# Reading a minibinder's interface with holo-[acyl-carrier-protein] synthase

The target is holo-[acyl-carrier-protein] synthase from Treponema pallidum subsp. pallidum: MIIGVGIDIVEIERFVSWTHNVRLLRRFFHQEEIVDFFKNHMRAQFLATRFAAKEAFGKALGTGLRNMELRNIRVCQNGWGKPRLEVYGAAQAMLAATGGTHIQVSLTHEREVASAIVIIEGEPL

The starting design is a 69-residue minibinder: NKEPTMKKVENPEDYREELLRLAEKEGEEEAIEILEDLPEDAEVLEFTSDKGVKEYLLKYDGEVYALKV

A model of the two together, with the target as the first chain:
């Protein structure tokens, strides 16, 4: 069952200055996302898509990101390059509180914007 | 342009003094504490950008610290 759907779009320009500030990245990104960012040529669109995915997750929950650390919402990839979300801490607790058990995510970007869609699946409470 | 590279440092204790100097320069107080003890599960990655600029990434306890050369 679909419990919730969220979509978010952000301007990539917002993240250009972030590419040189790992202290700032620690506030919003999981450590493995930061490592992957470096491997992905330190590109601003990499940060933008992951940030949009975290925002989309909050919208799919229906709560926004209140009382959550965005670094505990991690975008990762499988062996086929398909992205997925892993959630920890308060984000995991909020997912469970909705009856959510699975998270689907899709990311895209074009020249000036990045977007993400998140679908939470499970049994509504 | 060249591709960036990232590789695990196999013997991070060999780099400890250099990494401490970089952490002090960056004002990374937590990184300094980690490097003074250098726990076995601390990991150091050497990153080289497509322009040949080096940075070290110190990973420990769910955190990452960038130490610019």
């Amino acid at each position: 069952m679909i419990i919730g759907v969220g979509i978010d779009i952000v301007e990539i320009e917002r993240f250009v200055s972030w590419t040189h500030n790992v202290r700032l990245l620690r506030r919003f990104f999981h450590q493995e996302e930061i490592v992957d960012f470096f491997k992905n040529h330190m590109r601003a669109q990499f940060l933008a898509t992951r940030f949009a995915a975290k925002e989309a997750f909050g919208k799919a929950l229906g709560t926004g990101l209140r009382n959550m650390e965005l670094r505990n919402i991690r975008v990762c990839q499988n062996g086929w390059g398909k992205p997925r979300l892993e959630v920890y801490g308060a984000a995991q607790a909020m997912l469970a509180a909705t009856g959510g058990t699975h998270i689907q995510v899709s990311l895209t970007h074009e020249r000036e914007v990045a977007s993400a869609i998140v679908i939470i699946e499970g049994e509504p409470l | 342009n060249k591709e960036p590279t990232m590789k695990k440092v196999e013997n991070p204790e060999d780099y400890r003094e250099e990494l401490l100097r970089l952490a002090e320069k960056e004002g990374e107080e937590e990184a300094i504490e980690i490097l003074e003890d250098l726990p076995e599960d601390a990991e150091v990655l050497e990153f080289t950008s497509d322009k040949g600029v080096k940075e070290y990434l110190l990973k420990y306890d769910g955190e990452v610290y960038a130490l610019k050369v």

The site on the target is largely helical, with charged R23, R26, E32 and K39, polar Q31 and nonpolar V22, I34, V35 and F38. Nearby loops add H41, M42 and R71. The binder faces it with three strands and several loops.

Every structure and every gain or loss of binding here is computed, not measured. Each trial makes one or more swaps in the parent, the best design so far.

## The loop at 28 and the binder's strands

Is there any predicted binding penalty from E28A? Yes, a large one. In the parent, binder loop residue E28 lies against target R23 and forms salt bridges with both R23 and R26. Alanine offers these arginines no opposite charge, which probably explains why the model finds no reliable placement for the variant.

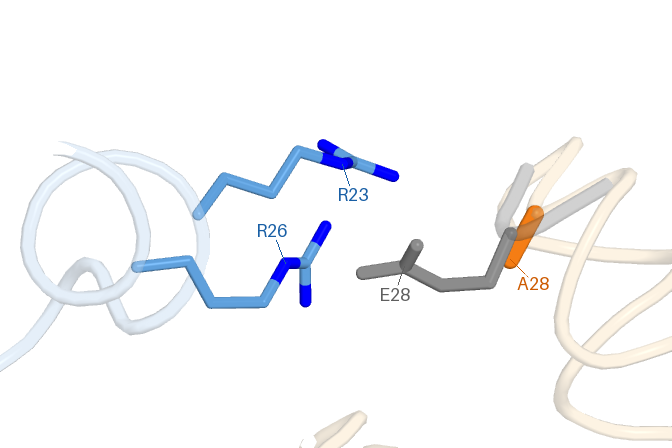
E28A laid onto the parent's pose by target R23 and R26, with the old side chain gray, the new one orange and target residues blue. The close-ups each come from a single predicted structure, whose polar contacts are dashed; the text counts only contacts that most of the models share.

True or false: E55Y would cost the binder some predicted binding. False; it gains. On the binder's second strand, E55 only grazes target F38 and M42, whereas tyrosine packs against both, and binder M6 picks up target V35. An aromatic ring plausibly suits this greasy patch better than a carboxylate. Y55 joins the parent.

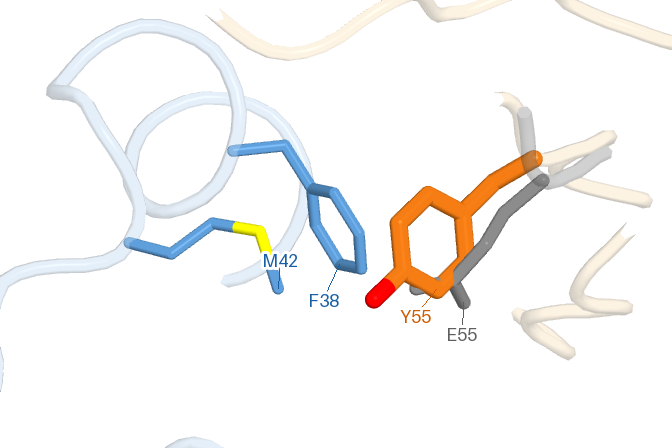
E55Y beside target F38 and M42.

Should we consider V64K a downgrade from the parent? Yes, a severe one in the prediction. On the third strand, V64 rests against target Q31 and I34 and makes a backbone hydrogen bond to R26. The lysine variant has no dependable pose, perhaps because a long, charged chain fits badly where compact valine sat.

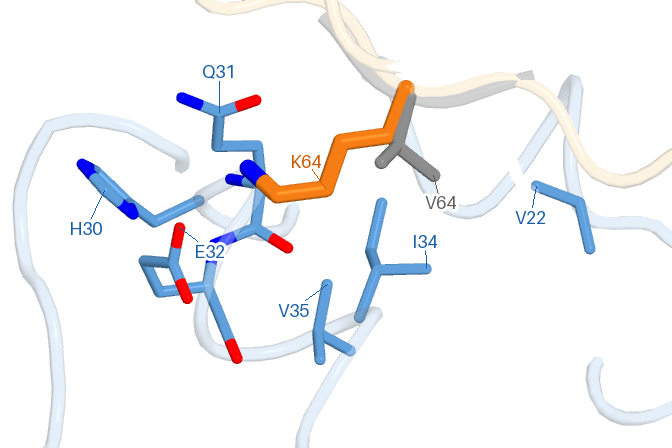
V64K laid onto the parent's pose among target V22, H30, Q31, E32, I34 and V35.

## The binder's N-terminal loop and the arginine side

Would E3L/Y55N be a stronger or a weaker candidate for binding? Far weaker, the model suggests, and its position on the target becomes uncertain. Binder E3 only brushes target H41 in this parent, while Y55 covers F38 and M42. Trading that ring for a small amide is the likelier cause, but the two swaps are not separated.

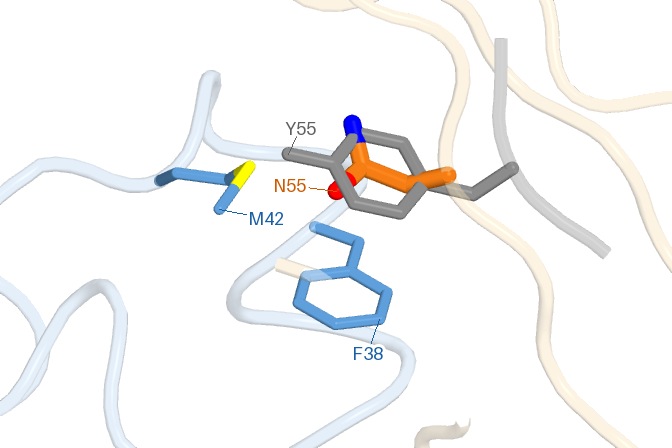
Y55N, one of the two swaps, beside target F38 and M42.

Does P4L make the binder stickier? Yes, stickier as modelled. P4, in the N-terminal loop, leans on target H41. Leucine keeps that contact, packs against K39 and forms a backbone-to-backbone hydrogen bond with it. Unlike proline, leucine has a backbone NH to donate, which may help the whole loop settle: binder K2 now bonds to H41, E3 meets K39 and M6 reaches F38. L4 is carried forward.

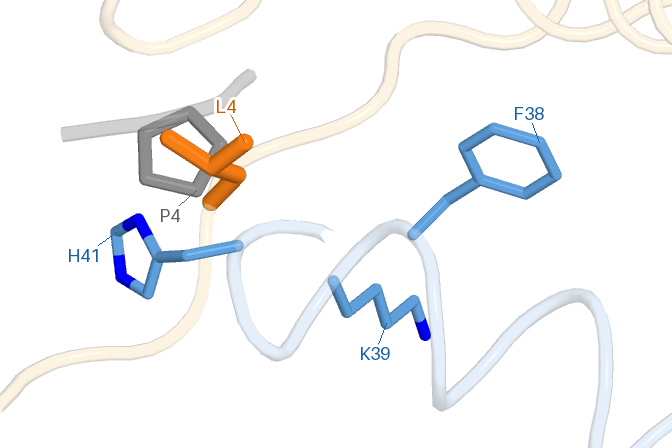
P4L near target F38, K39 and H41.

Does Y65L bring any binding penalty? Yes, a heavy one is predicted. Y65, on the third strand, lies against target R26, and with leucine no convincing complex emerges. An aromatic face can pair favorably with arginine's flat, charged end, something leucine presumably cannot reproduce.

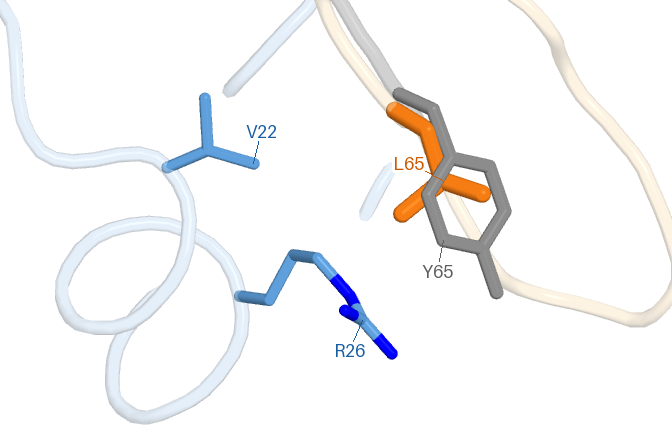
Y65L near target V22 and R26.

True or false: E28Y is expected to lose binding. True, and a great deal of it. The salt bridge from E28 to target R26 gives way to a tyrosine that merely grazes V22. Binder E63 pairs with R26 instead, but the backbone hydrogen bonds from E26 to R23 and V64 to R26 disappear, as does A66's contact with V22. Bulk seems no substitute for charge here.

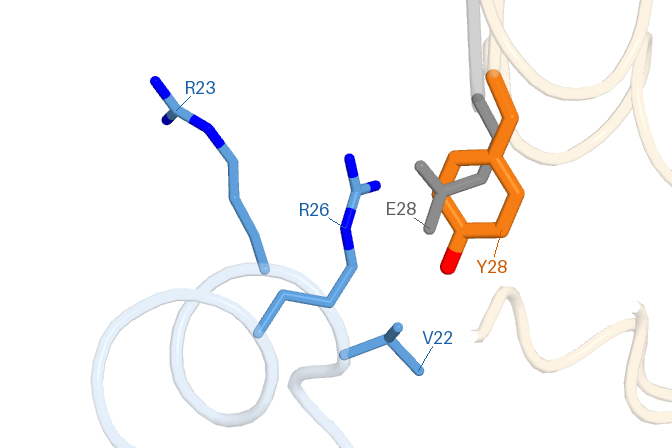
E28Y near target V22, R23 and R26.

Is K2Y a step down from the parent? Yes, a long step down by prediction. K2 makes a backbone hydrogen bond to target H41. Tyrosine rests on K39 instead, and binder E3 loses its own contact there. The ring may pull the loop out of position, so even a backbone contact can depend on the side chain.

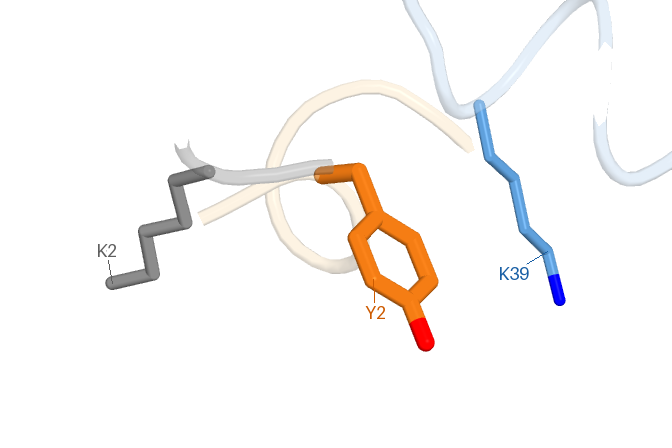
K2Y by target K39, with the parent laid onto the variant's pose.

## Around target F38, K39 and H41

Is D50G a stronger or a weaker candidate? Much weaker, according to the model. Binder loop residue D50 hydrogen-bonds to target H41 and packs against it, while glycine makes no lasting contact. Losing the side chain removes a polar partner for the histidine and may also loosen the loop.

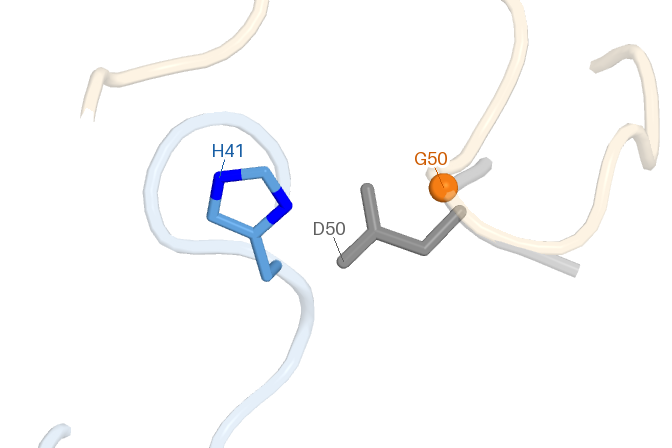
D50G beside target H41.

Does L4P/M6L make the binder stickier? No, it is predicted to be far less sticky, with no trustworthy pose. In the parent, L4 holds target K39 and H41, and M6 lies across F38 and K39. Proline removes the backbone NH, and branched leucine may fit less easily than flexible methionine, though we cannot divide the blame.

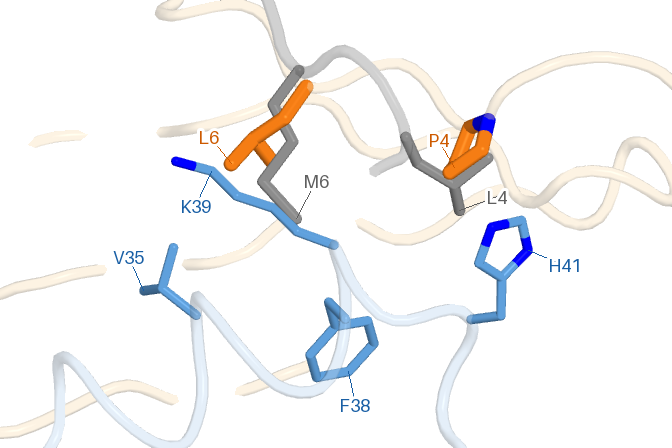
L4P/M6L near target V35, F38, K39 and H41.

Any penalty from Y60E? Yes, a large computed loss. Y60, on the second strand, scarcely reaches target Q31, and glutamate keeps no regular contact. Elsewhere, binder L45 gains V35, but E3 leaves K39, M6 leaves F38 and E26 loses its bond to R23. Position 60's own contacts do not explain this; the tyrosine may support the binder's shape.

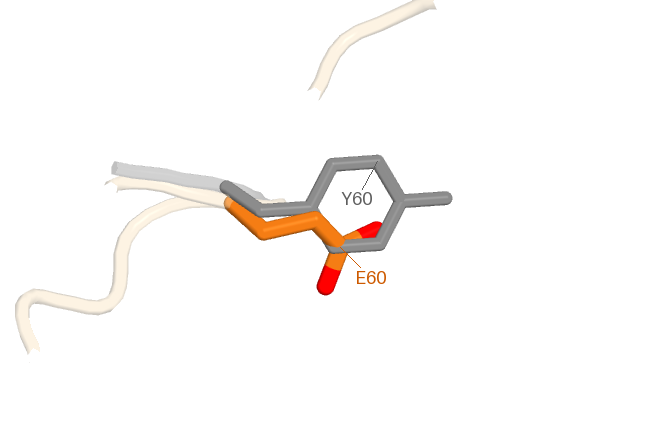
Y60E, with no target residue close enough to be drawn.

True or false: F47A would cost predicted binding. True, and the cost is steep. F47, on the first strand, packs against target F38, which alanine no longer holds. Binder K2 also loses its bond to H41, and E3 and L4 lose their packing on K39. The ring appears both to cover F38 and to steady the N-terminal loop.

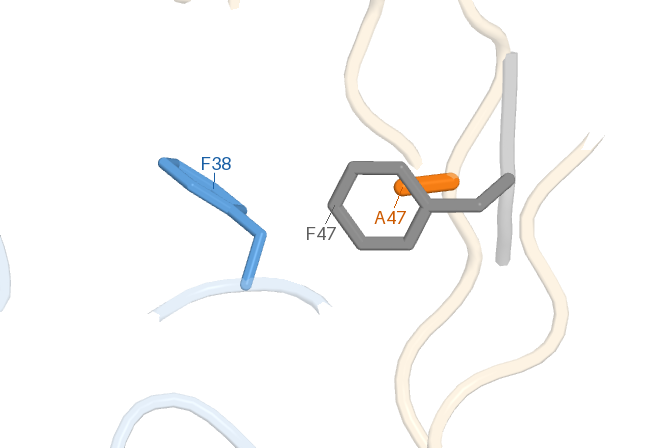
F47A beside target F38.

Should E28A/L57E count as a downgrade? Yes, a major one in the model, which cannot place the variant with confidence. The swaps remove E28's salt bridge to target R26 and put a charge where L57, on the second strand, packs against F38. Both look unfavorable, but E28A already did great harm in an earlier parent, so L57E's share is unknown.

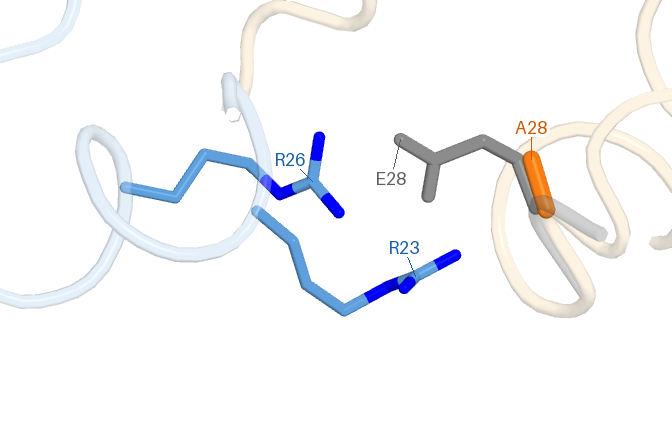
E28A, one of the two swaps, laid onto the parent's pose by target R23 and R26.

Would E3R bind more strongly or more weakly? More weakly, the prediction says. Binder E3 rests against target K39, whereas arginine only skims H41. Reversing the charge next to a lysine plausibly discourages the contact, although the parent shows no salt bridge there.

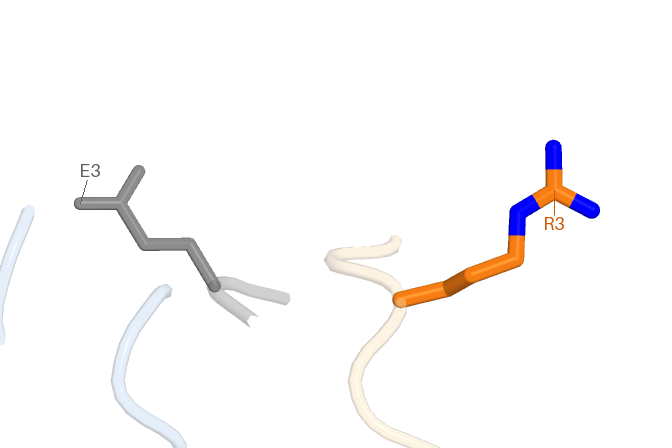
E3R with the parent laid onto the variant's pose and no target residue close enough to be drawn.

Is the binder stickier with L4P/D50E? No, less sticky as computed. E50 keeps the hydrogen bond and packing that D50 had with target H41. P4 touches H41 but loses L4's hold on K39, and the contacts that K2, E3 and M6 gained with P4L vanish. This mirror image points to proline, though D50E is not tested alone.

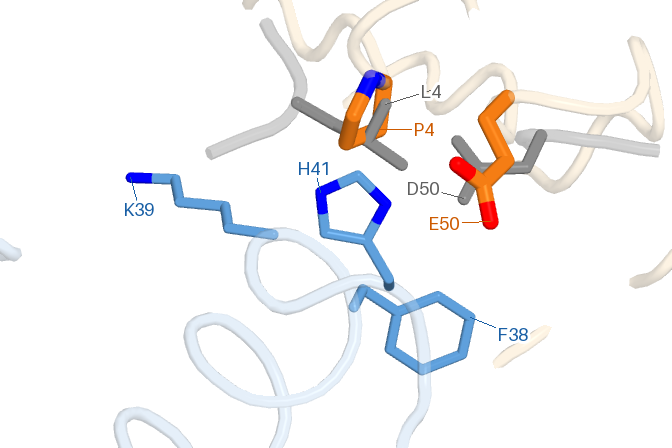
L4P/D50E near target F38, K39 and H41.

## Target R26 and the binder's sheet

Is there a penalty for E28A alone in the present parent? Yes, again a large predicted one. A28 has no persistent contact with the target, and binder E26 loses its backbone bond to R23. Binder E30 and E63 both form salt bridges with target R26, yet fail to compensate. The placement of the negative charge seems to matter.

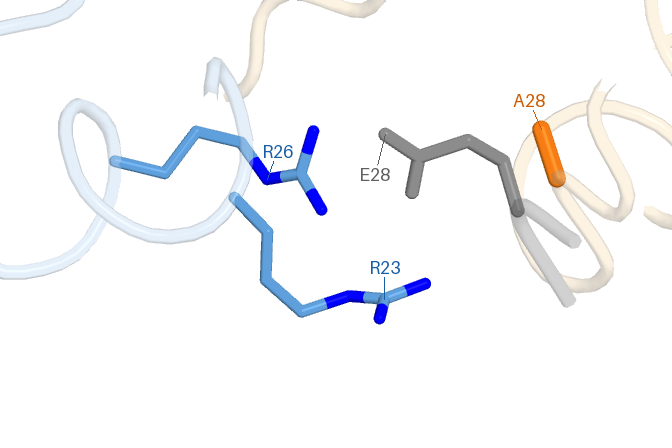
E28A near target R23 and R26.

True or false: Y65E would give up some modelled binding. True; it gives up a lot. Tyrosine's packing on target R26 becomes a salt bridge, and binder E30 pairs with R26 too. However, E28 loses its bridge and E26 its bond to R23. Together with Y65L, this suggests that R26 prefers a ring at 65 and an acid at 28.

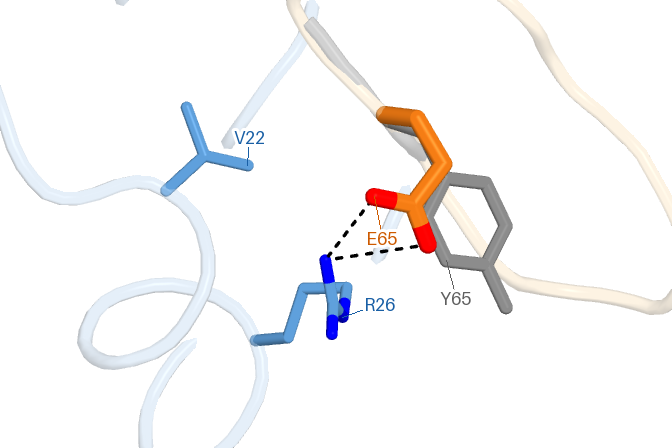
Y65E near target V22 and R26.

Is S49T/E63N a downgrade from the parent? No, it is a predicted upgrade. On the first strand, position 49 only brushes target M42 as either serine or threonine. On the third, E63's salt bridge to R71 becomes a hydrogen bond from N63, which also packs against R26 and makes a backbone hydrogen bond to Q31. Binder E26 loses its bond to R23, and D50 its packing on H41. The neutral amide's extra partners may explain the gain, but neither swap is isolated. Both are kept.

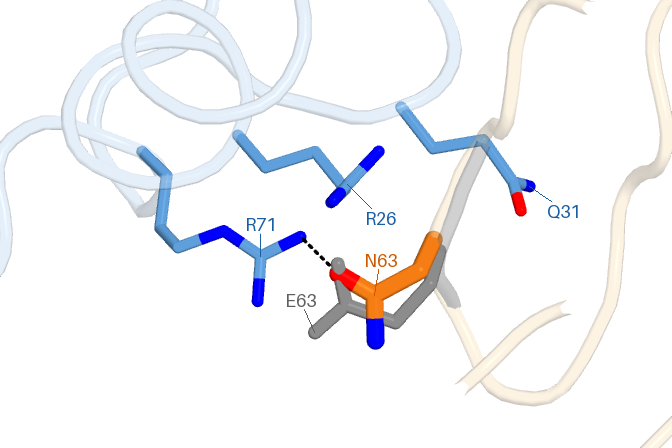
E63N, one of the two swaps, among target R26, Q31 and R71.

Would F47L/Y60K be a stronger or a weaker candidate? Far weaker, the model indicates, with no settled pose. The parent's F47 packs against target F38, while Y60 hardly touches Q31. Both rings go at once. Earlier single swaps at each position were costly, so either or both could be responsible.

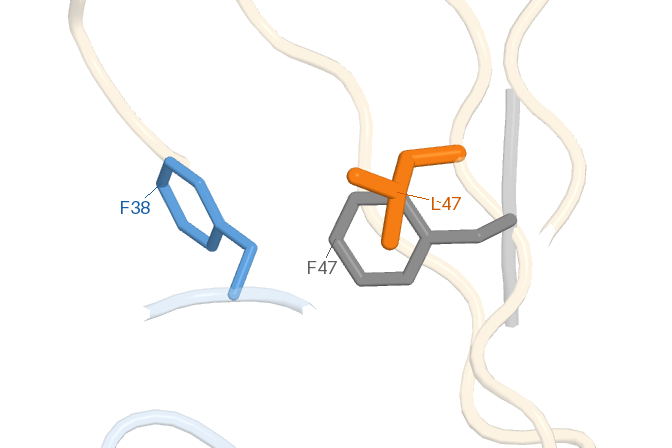
F47L, one of the two swaps, beside target F38.

## The interface as a whole

The best design carries P4L/S49T/E55Y/E63N: NKELTMKKVENPEDYREELLRLAEKEGEEEAIEILEDLPEDAEVLEFTTDKGVKYYLLKYDGNVYALKV

Its predicted binding is far better than the starting design's, and its modelled interface is a confident one.

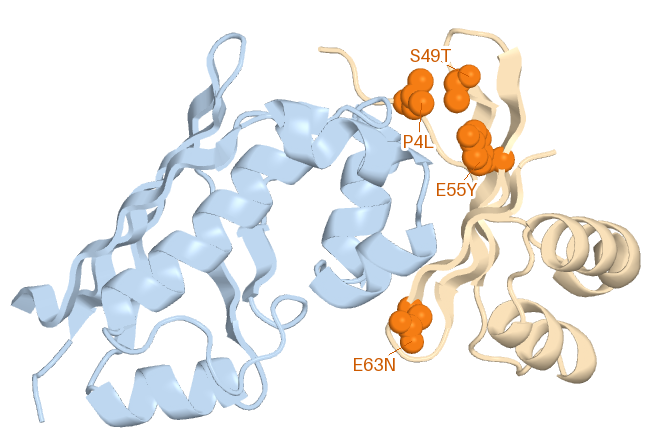
The final complex, with the target pale blue, the binder pale orange and side chains that differ from the start as orange spheres.

What does this target want from a binder? The predictions favor a nonpolar cover over target F38 and M42, with aromatic rings at binder positions 47 and 55, accompanied by L57 and M6. At target R26 they favor an acid at 28 and a ring at 65, beside a compact, nonpolar V64 against Q31 and I34.

Along target K39 and H41, they favor an N-terminal loop with K2, E3 and a leucine at 4 whose backbone can hydrogen-bond, plus a polar partner for H41 at 50. Around the edge, binder K59 pairs with target E32, and N63, favored together with T49, links R26, Q31 and R71.

The predictions argue against proline at 4, glycine at 50, lysine at 64, removing the charge at 28, and giving up the rings at 47, 65 or even the barely contacting 60. A new salt bridge is no bargain in these models when it displaces the contacts already holding the site.